# Shaping a nanobody against a prophage killer protein

The target is the prophage maintenance system killer protein from Pseudomonadota, or possibly one domain of it: MIDDELVALIHQTVLADEAGLKGRADMARLDGALSRIANWRQYENLEDIYEIAALYAQAIAKAHAFPDGNKRTALLTMLTYLDLQGISIAADQGLDDLIVSLAAGETDFKQLAETLRRLDKE

The starting binder is a 118-residue nanobody (VHH): QVKLEESGGGLVQAGGSLRLSCAASGRSISNYIMGWFRQTPGKERELVAAIIGIVGSTHYADSVKGRFTISRDNAKSTVYLQMNSLKPEDTAVYYCAALDATEPKIYWGPGTQVTVSS

Computed backbone of the complex, before any changes:
């Protein structure tokens, strides 16, 4: 499970800001987005790891919890979750465009999950 | 690539303390999210504590807050987990991890057993 504090740490890596926190995360927005994932998993009995990973990306990309780097943080958090499950997918697989579409509401997390499943099998 | 090796595990009585060490070789650890995960049989690995950046921003799981302290020594490429007020439910294999979030990739140590007897 990935919580709001770990997402914030991943975001610090995205911005490469080592001198201090540049524009603090809106932790309330982030916590709210991640709580919806926990509720969805429990309420819908969701256990598919690719769907859970994609749900992390959707929640983070739409939360606007950071001043900058929201979509990149969403991508890297999603792939970090999969790596914790033993599934390694490289960040350079063209997924950035899918995160943009997801954030815009043009696709949903289940469509992203199917792409992740296909990439894992390659 | 980074290689990790844990030490300091063992058997301890409830209420006791233990200090885990994780030595890293191959690359500097200052650019990684360094962390400790633990795993009990039949369960997923769970994050226990993490530390990142020059400032050393830290994170702890709720179950260990106030009892465990993560720290690092960048000059020695070593990360520590000080575990105080240990409980039987802290019994697990503890894994050191280095997360390069930009790849992303998690590098794991082989793990060290911590057993807390009542």
């Amino acid at each position: 499970m990935i919580d709001d504090e770990l997402v914030a740490l991943i975001h610090q890596t995205v911005l490469a800001d080592e001198a201090g926190l540049k524009g603090r995360a809106d932790m309330a927005r982030l916590d709210g987005a991640l709580s919806r994932i926990a509720n969805w998993r429990q309420y819908e009995n969701l256990e598919d790891i690719y769907e859970i990973a994609a749900l992390y990306a959707q929640a983070i990309a739409k939360a606007h919890a950071f001043p900058d780097g929201n979509k990149r943080t969403a991508l890297l958090t999603m792939l970090t979750y999969l790596d914790l499950q033993g599934i390694s997918i490289a960040a350079d697989q063209g997924l950035d465009d899918l995160i943009v579409s997801l954030a815009a509401g043009e696709t949903d997390f289940k469509q992203l999950a199917e792409t992740l499943r296909r990439l894992d099998k390659e | 690539q980074v290689k990790l090796e844990e030490s300091g595990g063992g058997l301890v009585q409830a209420g006791g303390s233990l200090r885990l060490s994780c030595a890293a070789s191959g690359r500097s650890i200052s650019n990684y999210i360094m962390g400790w995960f633990r795993q009990t049989p039949g369960k997923e690995r769970e994050l226990v504590a993490a530390i990142i950046g020059i400032v050393g921003s830290t994170h702890y799981a709720d179950s260990v807050k106030g009892r465990f302290t993560i720290s690092r020594d960048n000059a020695k490429s070593t990360v520590y987990l000080q575990m105080n007020s240990l409980k039987p439910e802290d019994t697990a294999v503890y894994y050191c991890a280095a997360l390069d979030a930009t790849e992303p990739k998690i590098y794991w140590g082989p793990g060290t057993q911590v057993t807390v007897s009542s």

The site is largely helical. One stretch of the target presents L6, L9, I10 and T13, with acidic D3 and E5 nearby, and another presents L76, L79, T80, D83 and L84. The binder meets this mostly hydrophobic surface with all three CDRs and some framework residues. Numbering runs sequentially along each chain, without an antibody scheme.

Nothing here is measured at the bench: every structure and every outcome is a computed prediction. Each design is built from, and compared with, the best one so far, called the parent.

## 1. I33H and E103F

The binder's I33, in CDR1, rests against target L9 and I10, while its E103, in CDR3, shares a backbone hydrogen bond with target A91. The binder bearing I33H and E103F is predicted to engage the target less tightly than the parent does. The model cannot place it reliably. A polar ring may suit the hydrophobic patch poorly, but either substitution could be responsible.

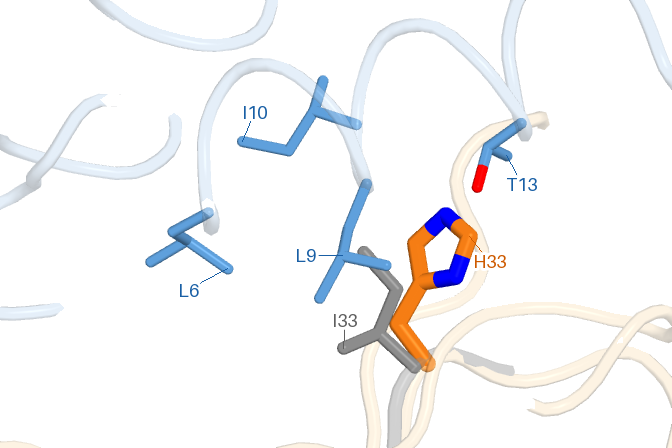
I33H on the parent's pose near target L6, L9, I10 and T13, with the old side chain gray, the new one orange and the target's residues blue. Dashes in these pictures mark polar contacts in a single prediction; the discussion ignores those that don't recur across predictions.

## 2. I33L and I106V

Binder I33 again starts on target L9 and I10. Binder I106, in CDR3, lies against target D83 and L84 and hydrogen-bonds to D83 through its backbone. The I33L/I106V variant probably binds worse, according to the model, and its position on the target is uncertain. Both substitutions keep hydrophobic character, so a change of shape is the likelier problem.

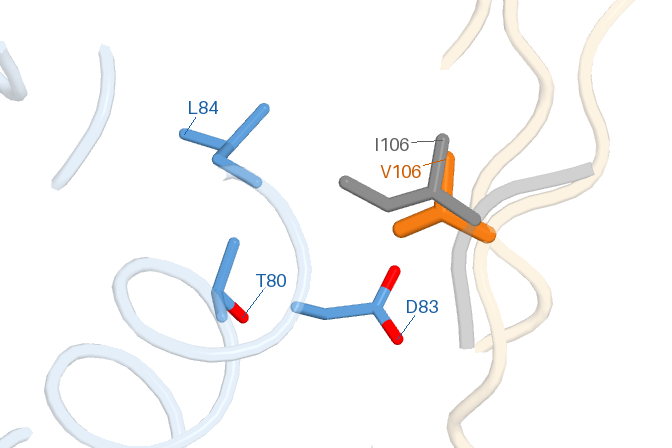
I106V on the parent's pose, beside target T80, D83 and L84.

## 3. I106V

Here the only change is at binder I106, the neighbor of target D83 and L84. Should I106V be made, recognition of the target is expected to deteriorate. No dependable complex emerges. Valine is one carbon shorter than isoleucine, and this parent may need that extra reach to hold CDR3 against the helix.

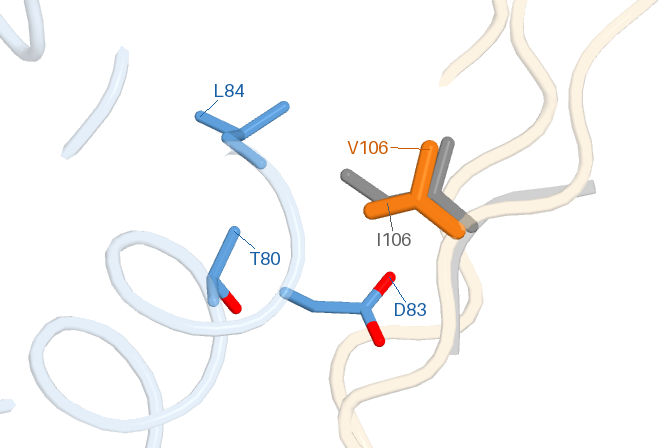
I106V with target T80, D83 and L84.

## 4. Y32M

Binder Y32, in CDR1, has no lasting contact with the target. Swap in Y32M and the design is predicted to bind about as well as the parent, which is retained.

Methionine makes no lasting contact either. Elsewhere, binder E44 gains a hydrogen bond to the backbone of target M1, and binder H59 gains contact with target L9 but loses its hydrogen bond to D3. Binder D62 comes near the like charge of target E5. These small gains and losses may cancel.

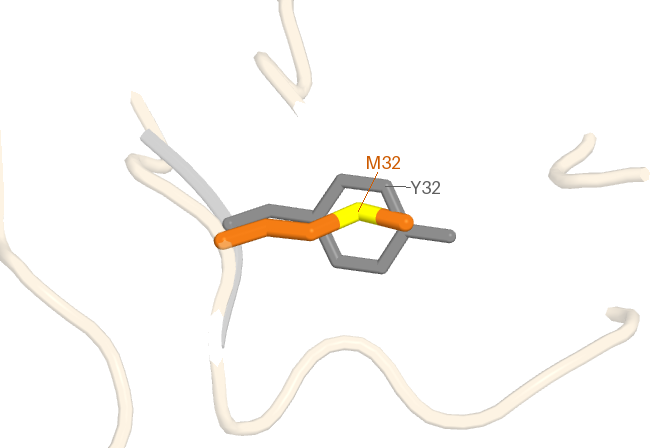
Y32M, with no target residue close enough to show.

## 5. T102Y

Binder T102, in CDR3, only grazes target T13, R72, L76 and A91. The binder bearing T102Y is predicted to engage the target less tightly than the parent does, and it finds no convincing placement. Light contact with several neighbors need not mean spare room: a tyrosine ring may be too large for the gap.

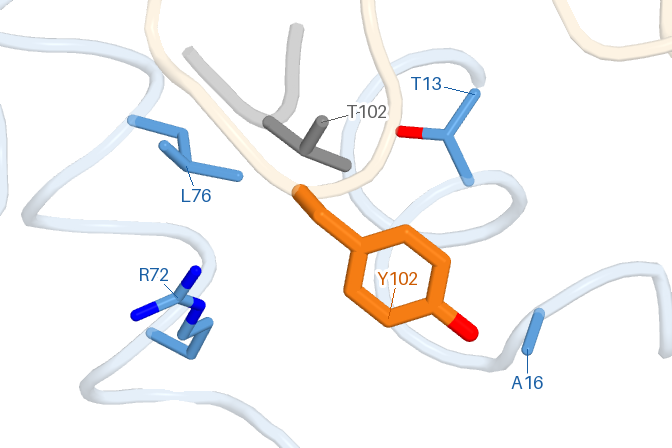
T102Y among target T13, A16, R72 and L76.

## 6. I52V, S57N and L99R

In the binder's CDR2, I52 leans on target L9, and S57 brushes L9 and Q12. In its CDR3, L99 contacts target T80. The I52V/S57N/L99R variant is predicted to bind worse, with no reliable arrangement of the two chains. Burying arginine's charge in a largely nonpolar area is a plausible cost, though the three substitutions cannot be separated.

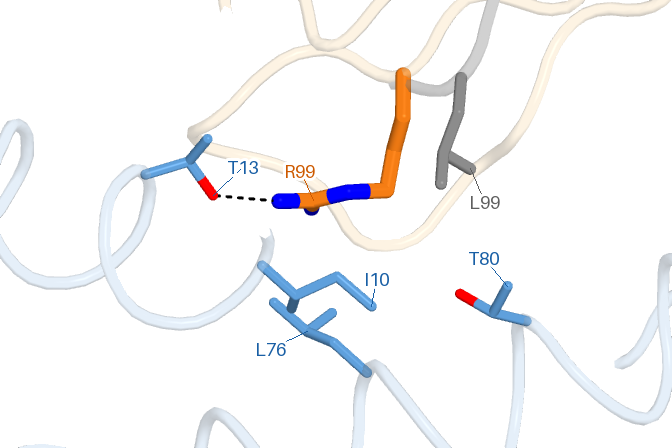
L99R near target I10, T13, L76 and T80.

## 7. I33R

Binder I33 covers target L9 and I10 with a compact hydrocarbon side chain. Should I33R be made, predicted recognition will deteriorate. The model no longer settles on a binding mode. Arginine is long and charged, and neither of those target side chains can repay the cost of stripping away its water.

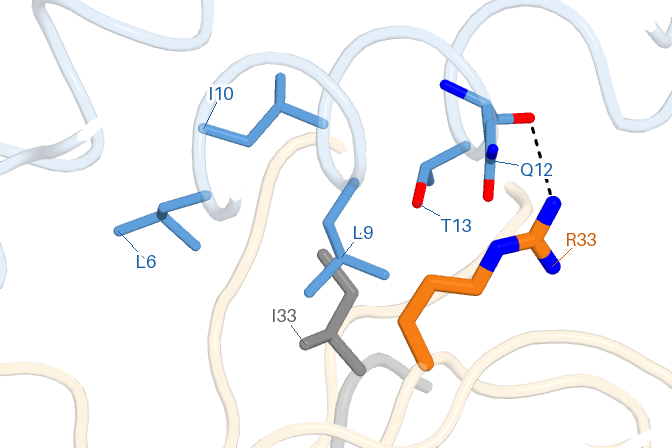
I33R facing target L6, L9, I10, Q12 and T13.

## 8. G53S

Binder G53, in CDR2, makes no persistent contact with the target. Swap in G53S and the modelled binding ends up much like the parent's, so the substitution is not kept. Serine also stays clear of the target, and the loop seems to accept a small side chain without profiting from it.

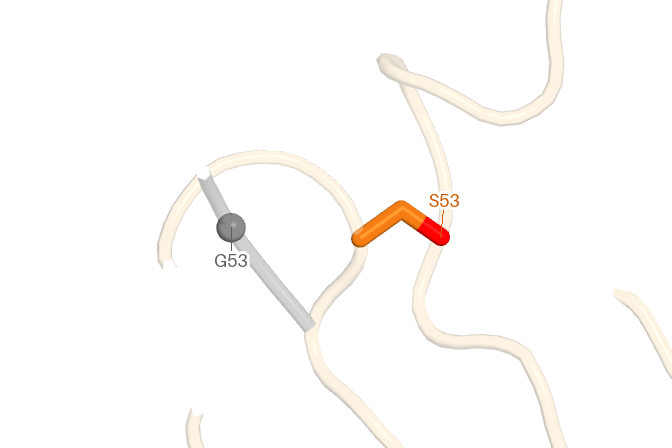
G53S, with the parent laid onto the new pose and no target residue within range.

## 9. I33H

This design changes only binder I33, the partner of target L9 and I10. The binder bearing I33H is predicted to hold the target less tightly than the parent does, and its placement is unresolved. Histidine is thus enough to cause a loss without the E103F of design 1. Its flat, polar ring probably fits these aliphatic side chains poorly.

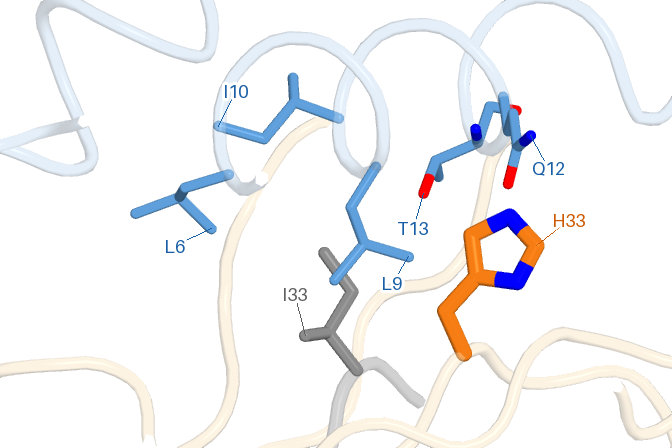
I33H beside target L6, L9, I10, Q12 and T13.

## 10. I33L, P104F and I106V

Binder I33 contacts target L9 and I10, binder P104 in CDR3 contacts target L79, and binder I106 contacts target D83 and L84. The I33L/P104F/I106V variant is predicted to bind better, and it becomes the parent.

On the binder, F104 now nestles among target R72, L75, L76 and A91, L33 adds target T13 to L9 and I10, and V106 sits against target T80 and D83. Binder E44 hydrogen-bonds to the backbone of target M1, binder R45 reaches target L84, and binder H59 reaches target L9. The hydrogen bonds from binder H59 to target D3 and from binder E103 to target A91 are lost.

This design differs from design 2 only by P104F, so phenylalanine makes the difference in this background. Its ring probably anchors CDR3 well enough to accommodate the shorter valine.

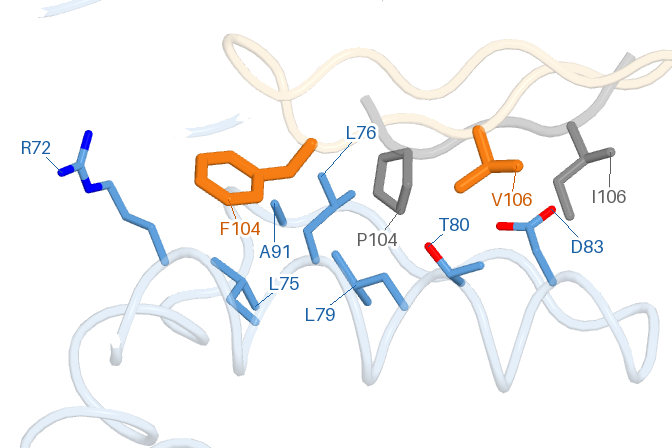
P104F and I106V with target R72, L75, L76, L79, T80, D83 and A91.

## 11. I52V, A101Y and T102V

In the new parent, binder I52 touches target L9, Q12 and T13, and binder A101 touches target T13 and V14. Binder T102 has no stable contact. Should I52V, A101Y and T102V be made, recognition is expected to deteriorate. The model offers no trustworthy complex. Tyrosine may crowd the helix where alanine fits, although the two valines could also contribute.

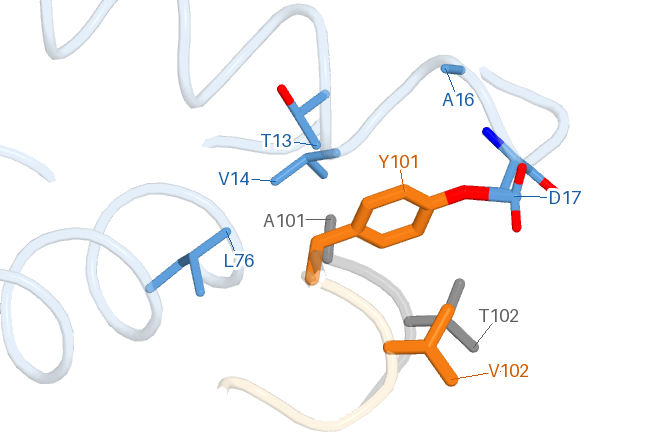
A101Y and T102V near target T13, V14, A16, D17 and L76.

## 12. Y32M and L99I

Binder Y32 now skims target T13, and binder L99 rests on target I10. Swap in Y32M and L99I and the design ends up a far stronger binder in the prediction. Both substitutions pass into the new parent.

Binder M32 still only skims T13, whereas binder I99 contacts target L76 in place of I10. Isoleucine branches closer to the backbone and may fit this space better. Y32M made little difference in design 4, which points toward L99I, but that was another parent and L99I is not tested alone.

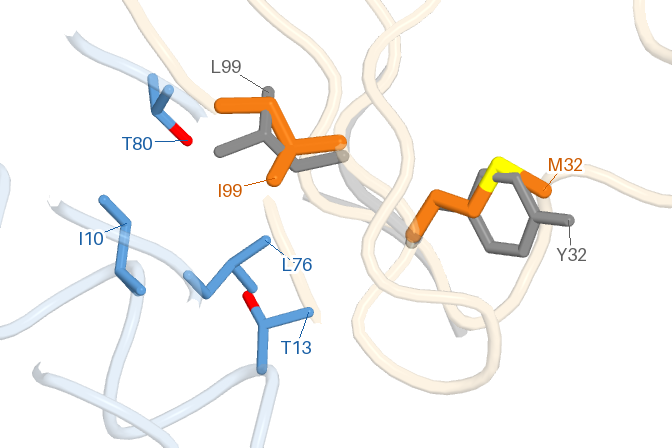
L99I and Y32M with target I10, T13, L76 and T80.

## 13. L33W

Binder L33 lies across target L9, I10 and T13. The binder bearing L33W is predicted to engage the target far less tightly than the parent does, and the model loses any clear placement. Tryptophan is largely hydrophobic but much bulkier. Together with the histidine and arginine results, this suggests that the position needs a modest size as well as nonpolar character.

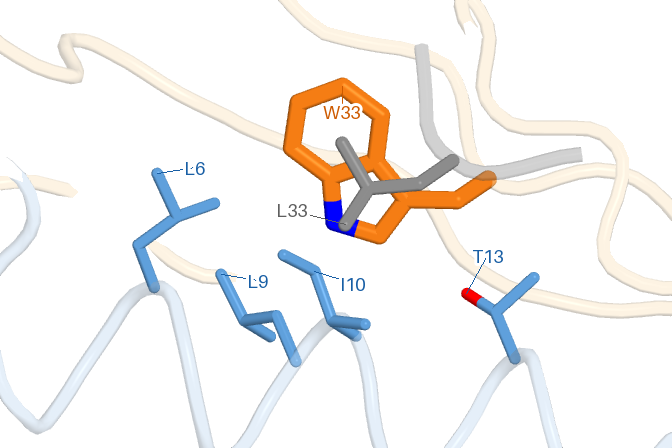
L33W against target L6, L9, I10 and T13.

## 14. I54G

Binder I54, in CDR2, has no regular partner on the target. The I54G variant probably binds better, by the model's estimate, and takes over as parent. Glycine has no regular partner either, so the contacts do not explain the gain. It may let the loop adopt a more comfortable conformation.

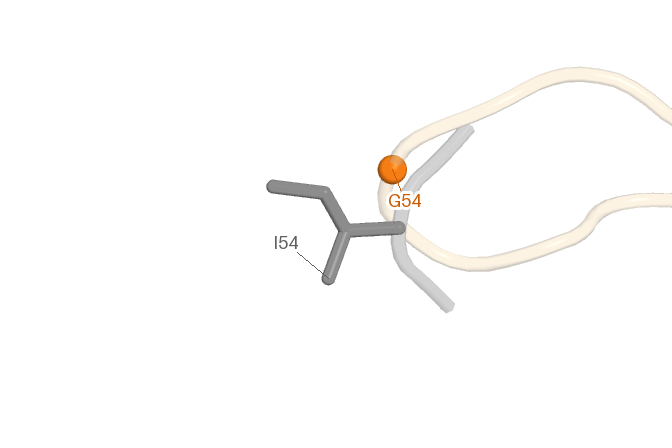
I54G, with no target residue near enough to appear.

## 15. S57Y and I99R

Binder S57 lightly touches target L9 and Q12, and binder I99 sits against target L76. Should S57Y and I99R be made, predicted recognition will deteriorate sharply. No credible complex remains. As in design 6, arginine at binder position 99 may put a charge where hydrocarbon fits best, but the added bulk of tyrosine could share the blame.

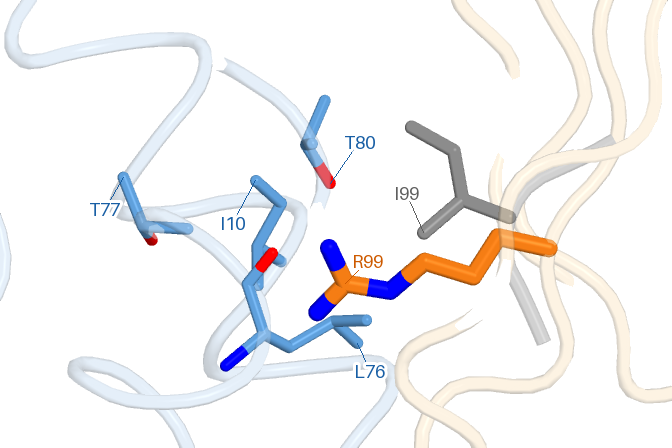
I99R on the parent's pose, near target I10, L76, T77 and T80.

## 16. S57N

Binder S57, with its glancing contacts to target L9 and Q12, now changes alone. Swap in S57N and the design is expected to bind about like the parent, which stays in place. The asparagine hydrogen-bonds to target Q12, while binder I52 loses its contact with that residue. One interaction seems simply to replace another.

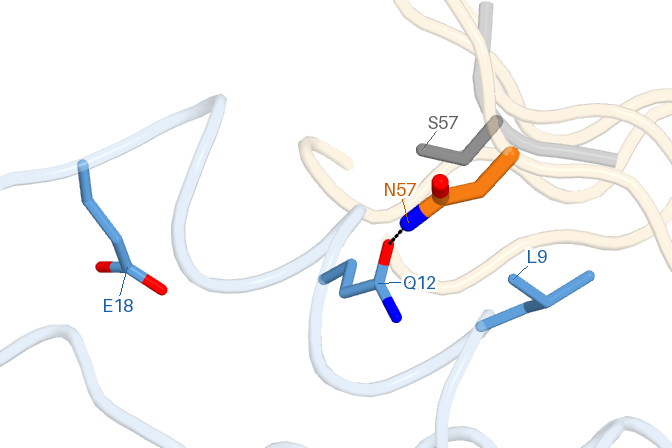
S57N beside target L9, Q12 and E18.

## 17. L33T, I52V and A101S

Binder L33 covers target L9, I10 and T13, binder I52 meets target L9 and Q12, and binder A101 meets target T13 and V14. The binder bearing L33T, I52V and A101S is predicted to engage the target far less tightly than the parent does.

The binder shifts on the site. Its T33 hydrogen-bonds to target T13 but loses I10, and its V52 keeps only Q12. Its S101 keeps V14 and forms hydrogen bonds to target D17 and, through the backbone, R72. Binder A50 and I99 pick up target L9, and binder F37 moves from target L84 to L6. Binder L47 loses L6, and binder E44 loses the salt bridge it makes with target R41 in the parent. The new hydrogen bonds apparently cannot make up for the disturbed hydrophobic fit.

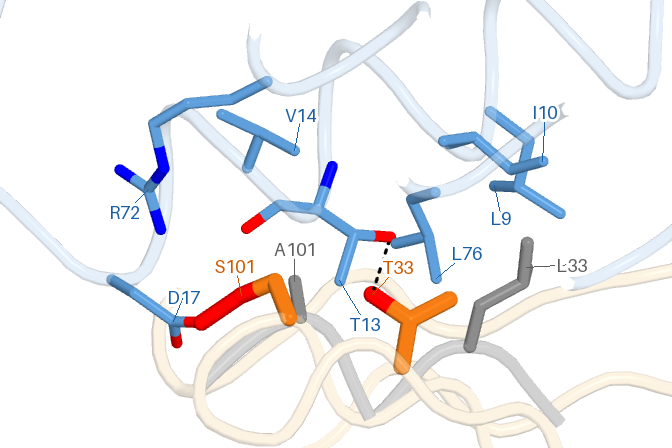
A101S and L33T with target L9, I10, T13, V14, D17, R72 and L76.

## 18. V55D

Binder V55, in CDR2, makes no consistent contact with the target. The V55D variant is predicted to bind better, and it becomes the parent. The aspartate only just reaches target Q12, too little to explain the gain. A charged side chain may suit this peripheral position better than a hydrophobic one.

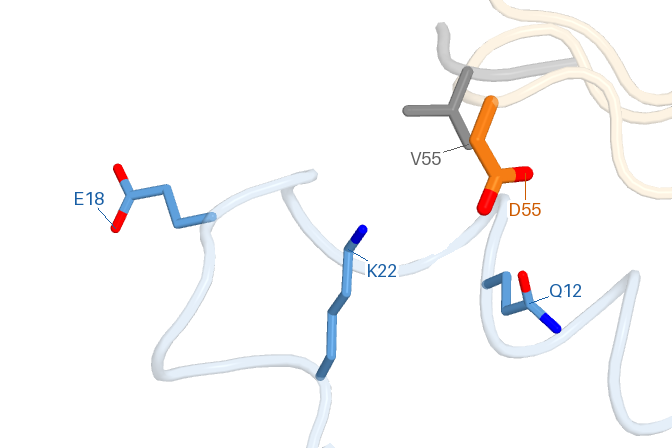
V55D near target Q12, E18 and K22.

## 19. I52F, H59R and V106H

Binder I52 contacts target L9 and Q12. Binder H59, in CDR2, hydrogen-bonds to target D3 and lies against D3, E5 and L6. Binder V106 contacts target T80 and D83. Should I52F, H59R and V106H be made, recognition is expected to deteriorate, so the parent stands.

The new contacts look attractive. Binder R59 forms salt bridges with target D3 and E5 and touches L9. Binder H106 hydrogen-bonds to target T80 and D83 and reaches L79. Binder F52 meets target Q12, T13 and A16 but leaves L9. The polar bonds may not repay the cost of displacing water, though no single substitution can be blamed.

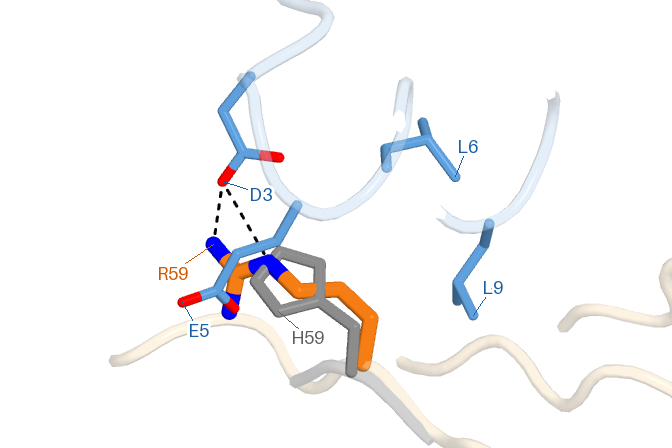
H59R with target D3, E5, L6 and L9.

## What this target wants

The best design overall is design 18, which carries Y32M, I33L, I54G, V55D, L99I, P104F and I106V. It is predicted to bind far better than the starting nanobody, with a confidently modelled interface.

Its sequence is: QVKLEESGGGLVQAGGSLRLSCAASGRSISNMLMGWFRQTPGKERELVAAIIGGDGSTHYADSVKGRFTISRDNAKSTVYLQMNSLKPEDTAVYYCAAIDATEFKVYWGPGTQVTVSS

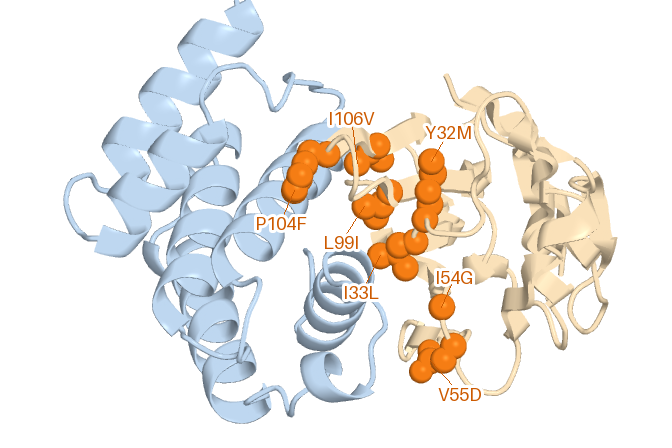
The final complex, with the target pale blue, the binder pale orange and the side chains that differ from the start as orange spheres.

The predictions favor a closely fitted hydrophobic center. Binder position 33 needs a medium aliphatic side chain over target L9, I10 and T13, and position 104 benefits from phenylalanine among target R72, L75, L76 and A91. The best design also has isoleucine at 99 against target L76, isoleucine at 52 against L9 and Q12, and a small alanine at 101 against T13 and V14. Valine at 106 serves when F104 accompanies it.

Around this center, binder F37 and W108 cover target L84, and binder L47 covers target L6. Polar links join binder E44 to target R41, binder H59 to target D3, and binder W108 to target D83. At the edge of CDR2, the model prefers glycine at 54 and aspartate at 55, for reasons the contacts leave open.

The predictions argue against histidine, arginine or tryptophan at binder position 33 and against tyrosine at 102. Arginine at 99, valine at 52 and tyrosine at 101 are also suspect, though they appear only in combinations. Above all, they discourage giving up hydrophobic fit for extra hydrogen bonds or salt bridges.